# Tuning a nanobody against Pedobacter TonB

The starting design is a nanobody that brings all three CDR loops against the energy transducer TonB from Pedobacter.

Target sequence: MKKIALILLVSILGYHLGQAQTTTKGDELYSFVALKNPPQFPGGLPKFYKFLSDNLKYPAAARAKNIKGNVFASFVIEKDGSLGDIKILRGLGSGTEEEAERVLKSSPKWKPGSLNGKPVRTQYNIPIKFFPN

Starting nanobody: EVQLVESGGGLVQPGGSLRLSCAASGRDVIFFDYGWFRQAPGKGRELVASIGAGSDFTYYPDSVEGRFTISRDNAKRMVYLQMNSLRAEDTAVYYCAAGVYIDGYFEPLYWGQGTQVTVSS

Numbering runs sequentially along each chain, without an antibody scheme. All structures and outcomes here are computed, and none has been checked by experiment.

In CDR1, Asp28, Phe31 and Phe32 lie against the target's strand residues Lys87 and Leu89, while Asp33 hydrogen bonds to its Asn125. CDR2 meets the target's loop at Tyr30 and Ser31 and its helix at Val33 and Ala34. CDR3 covers the target's Phe72, Arg90 and Pro127. Each mutant is built on the best design so far, the current lead, and compared with it.

## The CDR2 and CDR1 side of the interface

Thr58Leu changes a CDR2 residue that has no lasting contact with the target. The mutant is expected to be a stronger binder and becomes the current lead. Leu58 makes no steady contact either, and although the pose shifts, the contacts do not explain the gain.

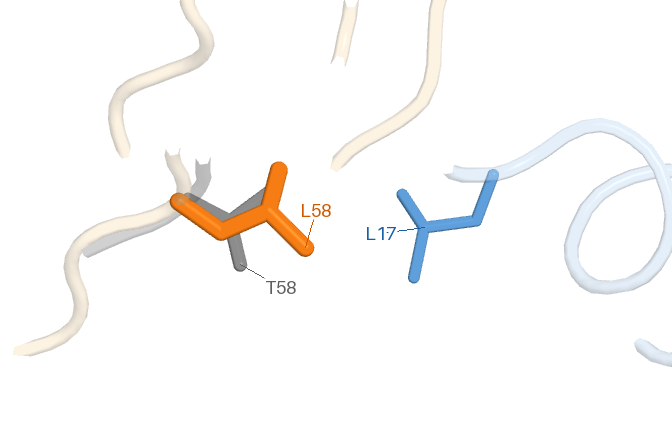
Thr58Leu near the target's Leu17, with the old binder overlaid on the new pose, the old side chain gray, the new one orange and target residues blue. The close-ups each come from a single predicted structure, whose polar contacts are dashed; the text follows the consensus of the predictions, so the two can differ.

Phe32Leu replaces the CDR1 ring that rests on the target's Leu89. This is expected to reduce affinity sharply. Leu32 still reaches Leu89, but the pose moves, suggesting that a broad, flat ring seats the loop better than a smaller, branched side chain.

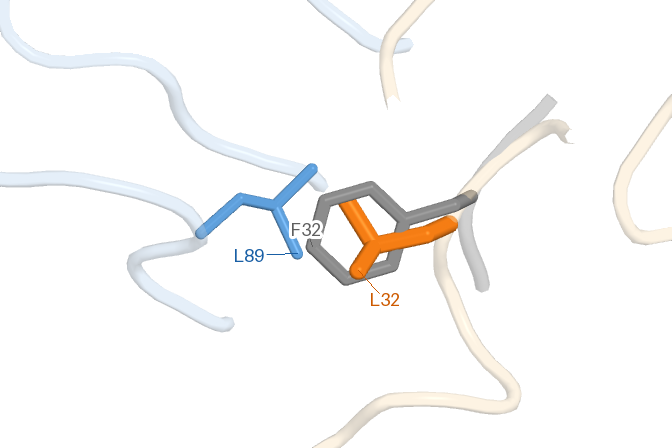
Phe32Leu beside the target's Leu89.

Gly54Asp/Ser55Asp/Asp56Leu/Tyr101Phe falls mostly in CDR2. Gly54 grazes the target's Leu29 and Ser31, Ser55 has no steady partner, and Asp56 lies against its Tyr30, Ser31 and Ala34, hydrogen bonding to Ser31. Tyr101, in CDR3, touches the target's Val33. A much weaker binder is expected. Asp54 picks up a bond to the Ser31 backbone, but Leu56 keeps only Tyr30. Losing the polar grip of Asp56 may be part of the cost.

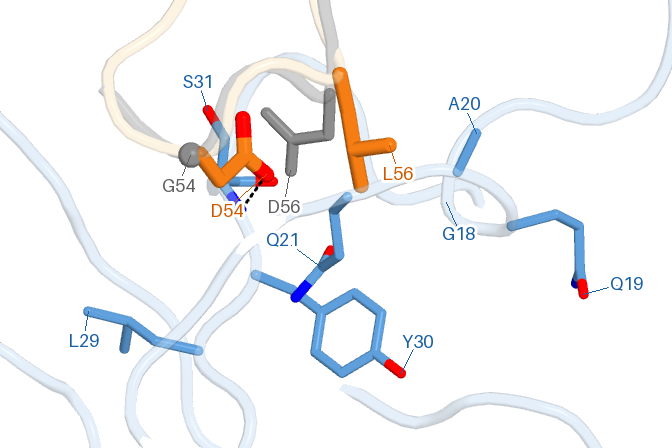
Asp56Leu and Gly54Asp near the target's Leu29, Tyr30 and Ser31, with the old binder overlaid on the new pose.

In Asp28Leu/Phe31Tyr/Tyr101Phe, both CDR1 positions sit on the target's Lys87, Asp28 through a salt bridge. The Phe31 backbone also bonds to the target's Gln123, and Tyr101 touches its Val33. The combination is expected to enhance affinity, and all three mutations carry forward. Leu28 stays against Lys87, whose long carbon chain can suit a nonpolar partner. Tyr31 adds a backbone bond to the target's Asn125, Phe101 only skims the surface, and the binder's Glu107 settles onto the target's Phe72. No single mutation can take the credit, but the salt bridge appears dispensable.

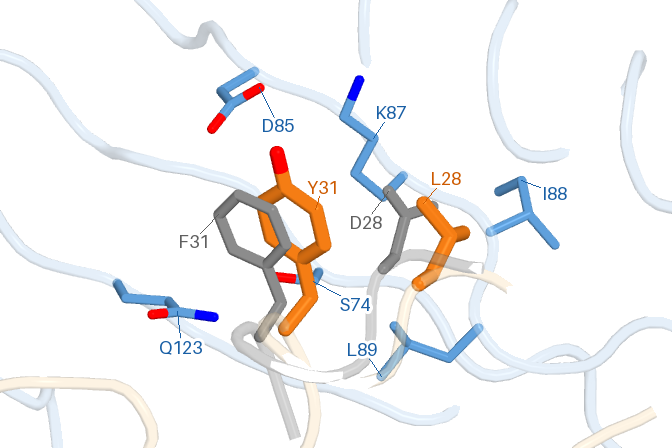
Phe31Tyr and Asp28Leu near the target's Asp85, Lys87 and Gln123.

## Around the target's Leu29 and Ser31

Tyr31Arg/Gly54Lys/Ser55Phe/Leu109Phe spans all three loops. Tyr31 rests on the target's Lys87, Gly54 bonds to its Ser31, and Ser55 now bonds to its Glu28 and Leu29. Leu109 covers the target's Phe72 and Arg90, with a backbone bond to the latter. Affinity is expected to fall steeply. Arg31 forms a salt bridge with the target's Asp85, but the earlier hydrogen bonds at all four positions vanish, and Phe55 finds no steady partner. One new charge pair probably cannot replace that network.

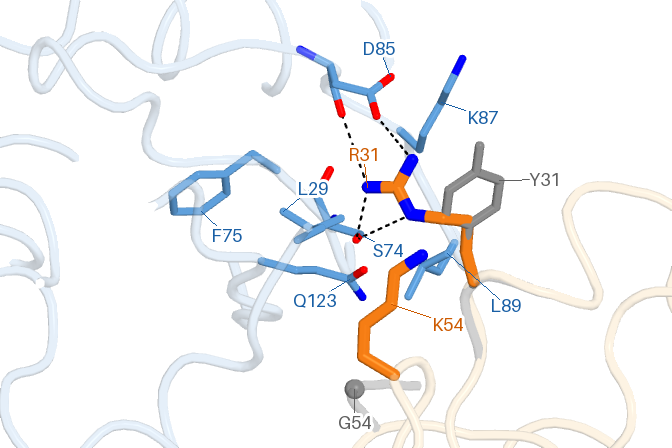
Tyr31Arg and Gly54Lys near the target's Asp85, Lys87 and Leu29, with the old binder overlaid on the new pose.

Arg27Phe/Asp33His/Gly54His alters three hydrogen-bonding residues: Arg27 reaches the backbone of the target's Ile88, Asp33 its Asn125 and Gly54 its Ser31. The result is expected to bind far more weakly. All three bonds disappear, although His54 makes a new one to the target's Gln123 and lies against its Leu29 and Tyr30. The added bulk seems a poor trade for the original polar contacts.

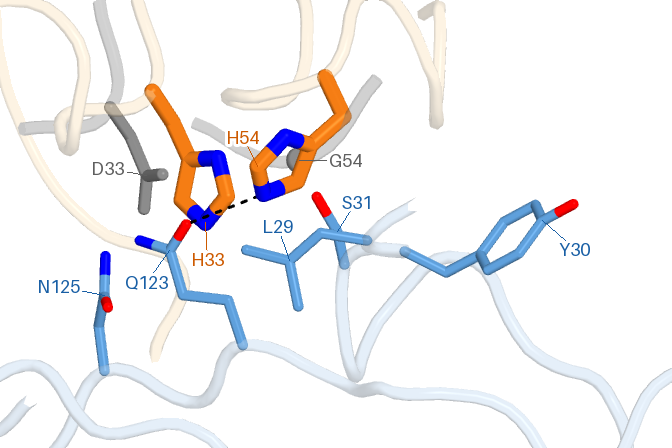
Gly54His and Asp33His near the target's Leu29, Tyr30, Gln123 and Asn125.

Phe32Lys/Asp33Glu/Gly54His/Tyr110Ile changes the binder's contacts with the target's Leu89, Asn125, Ser31 and Arg90, respectively. This mutant is expected to be a much weaker binder. No reliable pose emerges, so new contacts cannot be read. Placing a charge beside hydrophobic Leu89 is one plausible problem.

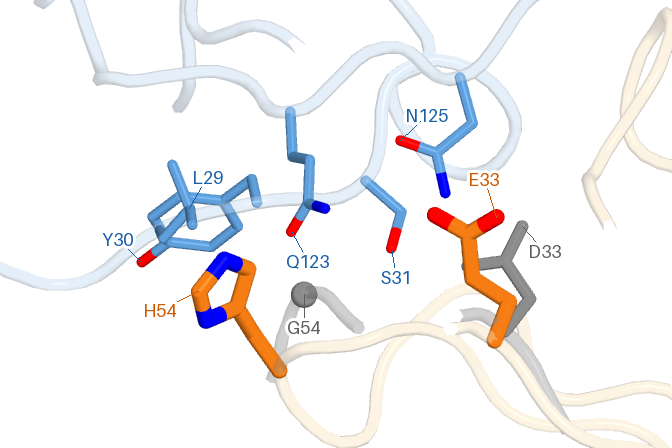
Gly54His and Asp33Glu overlaid on the earlier design's pose, near the target's Ser31, Gln123 and Asn125.

## The end of CDR3 and the target's Arg90

Tyr110Glu swaps out the ring that lies against the target's Arg90. It is expected to reduce affinity. Despite its opposite charge, Glu110 makes no steady contact, and neighboring Leu109 loses its backbone bond to Arg90. An aromatic face can pack well against arginine and may help hold this end of CDR3 in place.

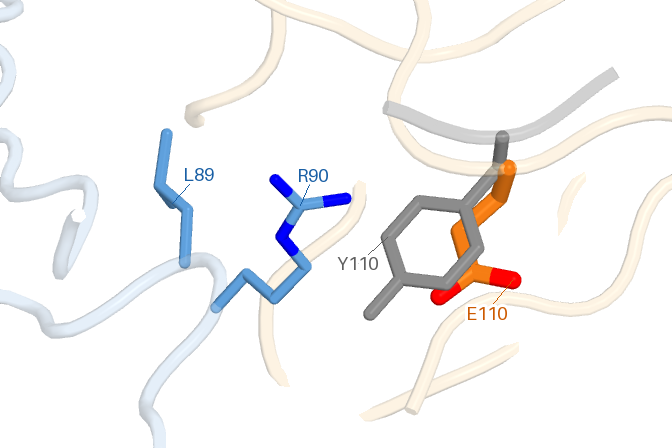
Tyr110Glu beside the target's Leu89 and Arg90.

Leu28Tyr/Leu109Met/Tyr110Thr combines a CDR1 position on the target's Lys87 with the CDR3 pair on its Arg90, of which Leu109 also covers Phe72. A large drop in affinity is expected. Tyr28 spreads onto the target's Ile88 and Leu89, Met109 keeps the leucine's contacts, and Thr110 hydrogen bonds to Arg90. The tyrosine's packing there is gone and the binder's Glu107 leaves Phe72, though these losses may not fully explain the drop.

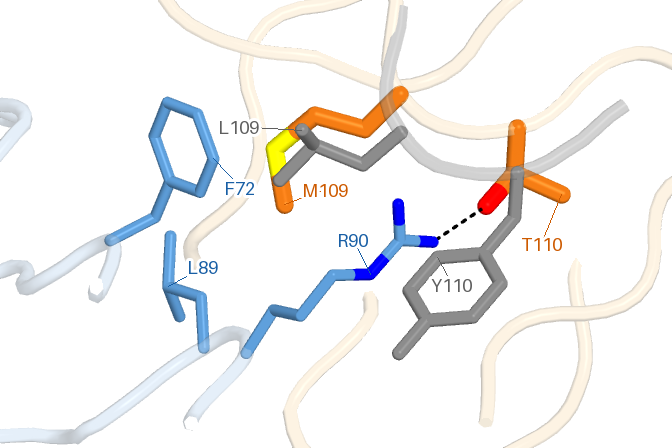
Leu109Met and Tyr110Thr with the target's Phe72, Leu89 and Arg90.

With Arg27Lys/Asp56Tyr/Val100Asn/Tyr110Asp, the outgoing residues touch the target at Ile88, at Tyr30 and Ser31, at Phe72 and Asn125, and at Arg90, in that order. The mutant is expected to be far weaker as a binder. Asp110 forms a salt bridge with Arg90, but Lys27 loses Ile88 and Asn100 loses Phe72. Tyr56 moves to the target's Ala34 as the binder's Phe57 leaves that helix. The scattered losses likely outweigh the salt bridge.

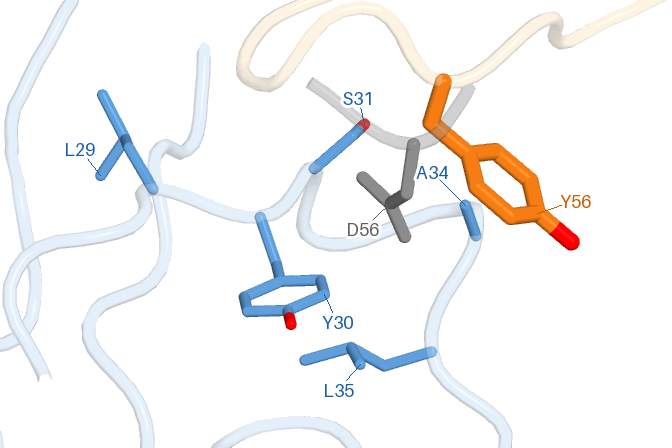
Asp56Tyr near the target's Tyr30, Ser31 and Ala34.

Arg27Lys/Gly54Leu/Asp56Arg/Tyr110Val replaces the residue bonded to the target's Ile88, the two bonded to its Ser31, and the ring on its Arg90. These mutations are expected to cut affinity severely. Leu54 finds the target's Thr22, Leu29 and Gln123, but Arg56 only brushes its Gly18, and Lys27 and Val110 have no steady partners. Tyr31 and Leu109 each lose a backbone bond too, suggesting a disturbance across all three loops.

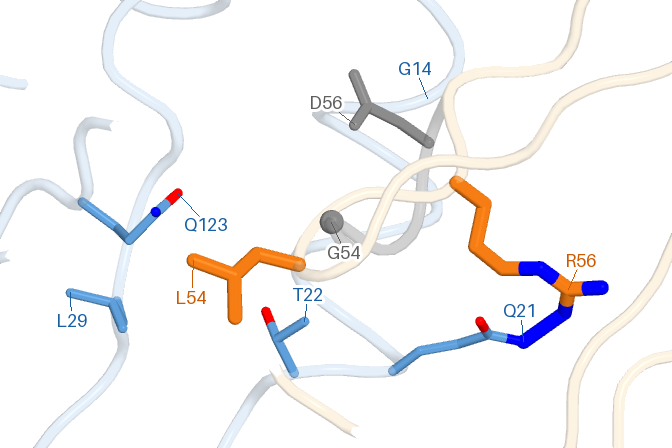
Asp56Arg and Gly54Leu near the target's Thr22, Leu29 and Gln123, with the old binder overlaid on the new pose.

## Near the target's Asn125 and Pro127

Asp33Gly removes the CDR1 side chain that hydrogen bonds to the target's Asn125. The expected result is a much weaker binder. Gly33 has no steady contact, Tyr31 loses its bond to the target's Gln123, and Asp56 lets go of its Tyr30 and Ser31, even as Ile102 gains some packing. Asp33 may therefore help position both CDR1 and CDR2.

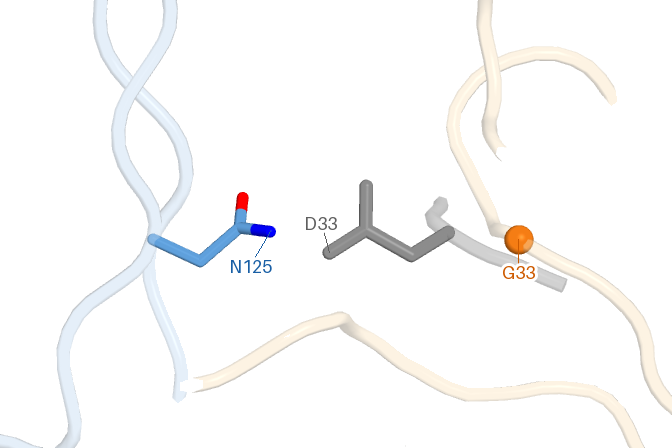
Asp33Gly beside the target's Asn125.

Ile30Asp/Ser55Leu/Ile102Val/Pro108Thr includes two positions without steady contacts, Ile30 and Pro108. Ser55 bonds to the target's Glu28 and Leu29, and Ile102 sits on its Phe72 and Pro127. This set is expected to give a stronger binder, and it becomes the current lead. Leu55 lies along the target's Glu28, Leu29 and Tyr30, pairing backbone to backbone with Leu29 and Ser31. Tyr31 gains a bond to the target's Asp85 and Gly54 one to its Gln123, while Asp56 loses its Ser31 bond. Val102 keeps only Pro127, and Asp30 and Thr108 make no steady contact. The closer CDR2 fit is a plausible cause, though no mutation is tested alone.

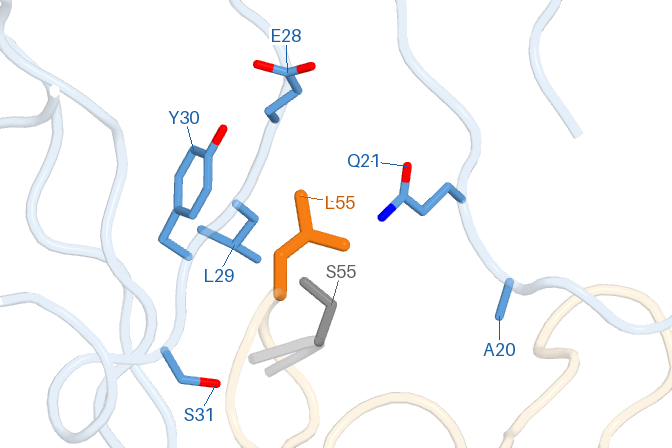
Ser55Leu alongside the target's Glu28, Leu29, Tyr30 and Ser31.

## The target's Phe72 and the surrounding face

Glu107Tyr alters a CDR3 residue that leans on the target's Phe72. Affinity is expected to drop substantially. The nanobody adopts a different pose, with Tyr107 against the target's Ser74, Leu89 and Asn125 and bonded to its Lys87. CDR1 uses that same surface in the lead, so the ring may be competing with it for space.

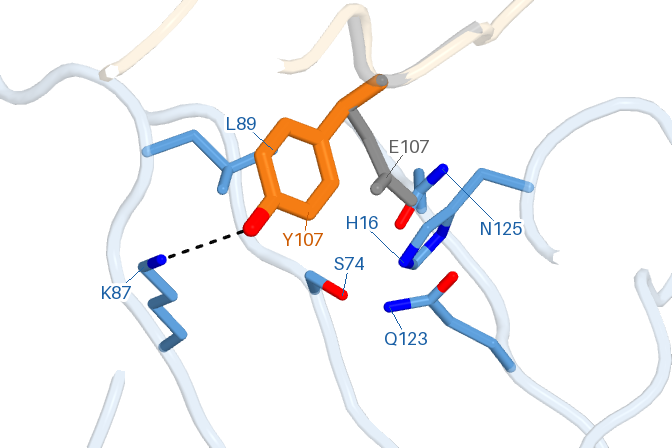
Glu107Tyr near the target's Ser74, Lys87, Leu89 and Asn125, with the old binder overlaid on the new pose.

Before Asp33Trp/Gly54Arg/Leu109Val/Tyr110Phe, Asp33 only grazes the target's Asn125 and Gly54 bonds to its Ser31 and Gln123. Leu109 holds the target's Phe72 and Arg90, while Tyr110 skims Leu89 and Arg90. The mutant is expected to be a far weaker binder. Trp33 reaches the target's Val33, Arg54 its Leu29 and Tyr30, and Phe110 its Arg90. However, positions 54 and 109 lose their backbone bonds and Leu55 comes away from Leu29, perhaps because the larger side chains crowd CDR2.

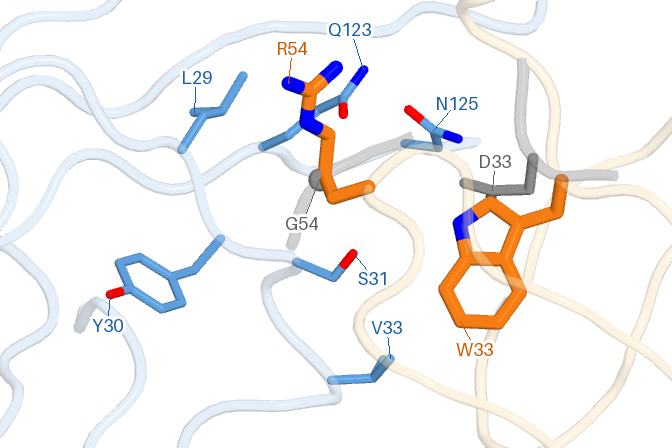
Gly54Arg and Asp33Trp near the target's Leu29, Tyr30, Val33 and Asn125.

Arg27Val/Leu28Trp/Leu55Ile/Leu109Met changes the residues that meet the target's Ile88, its Lys87, its Glu28 to Ser31 loop, and its Phe72 and Arg90. This is expected to reduce affinity greatly. The modelled pose is too uncertain to reveal contacts or single out a cause.

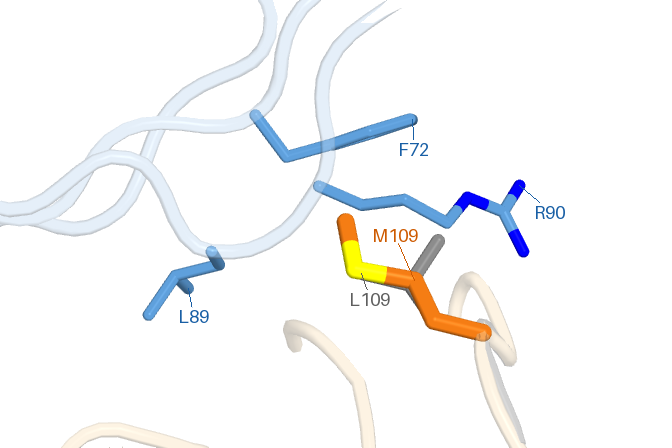
Leu109Met overlaid on the earlier design's pose, with the target's Phe72, Leu89 and Arg90.

## What this target asks of a binder

The best design carries Asp28Leu/Ile30Asp/Phe31Tyr/Ser55Leu/Thr58Leu/Tyr101Phe/Ile102Val/Pro108Thr. It has a confidently predicted interface and is expected to be a much stronger binder than the starting nanobody.

Final nanobody: EVQLVESGGGLVQPGGSLRLSCAASGRLVDYFDYGWFRQAPGKGRELVASIGAGLDFLYYPDSVEGRFTISRDNAKRMVYLQMNSLRAEDTAVYYCAAGVFVDGYFETLYWGQGTQVTVSS

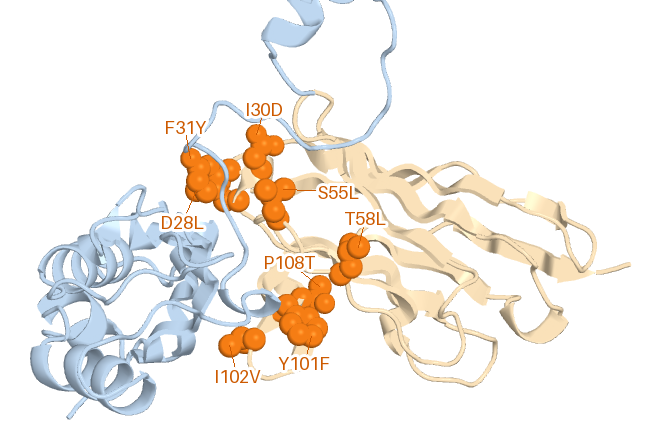
The final complex, with the target pale blue, the binder pale orange and side chains that differ from the start shown as orange spheres.

In CDR1, the predictions favor an aromatic Phe32 on the target's Leu89 and a short, acidic Asp33 near its Asn125, both supported by single mutations. With less certainty, they favor Arg27 reaching the target's Ile88 backbone, a nonpolar Leu28 on its Lys87, and Tyr31, which can both pack there and bond to Asp85.

In CDR2, they favor a tiny Gly54, Leu55 along the target's Glu28 to Ser31 loop, and Asp56 on its Tyr30, with Phe57 covering its Val33. Every mutant replacing Gly54 or Asp56 is predicted to be much weaker, though each carries other changes.

In CDR3, they favor aliphatic Val100 and Leu109 on the target's Phe72, with Glu107 alongside and Val102 on its Pro127. The Leu109 backbone bonds to the target's Arg90, and Tyr110 seems worth keeping nearby, even though its contact is light in the final model.

The predictions argue against bulk at position 54, tyrosine at 107, and trading packing or backbone hydrogen bonds for a new salt bridge.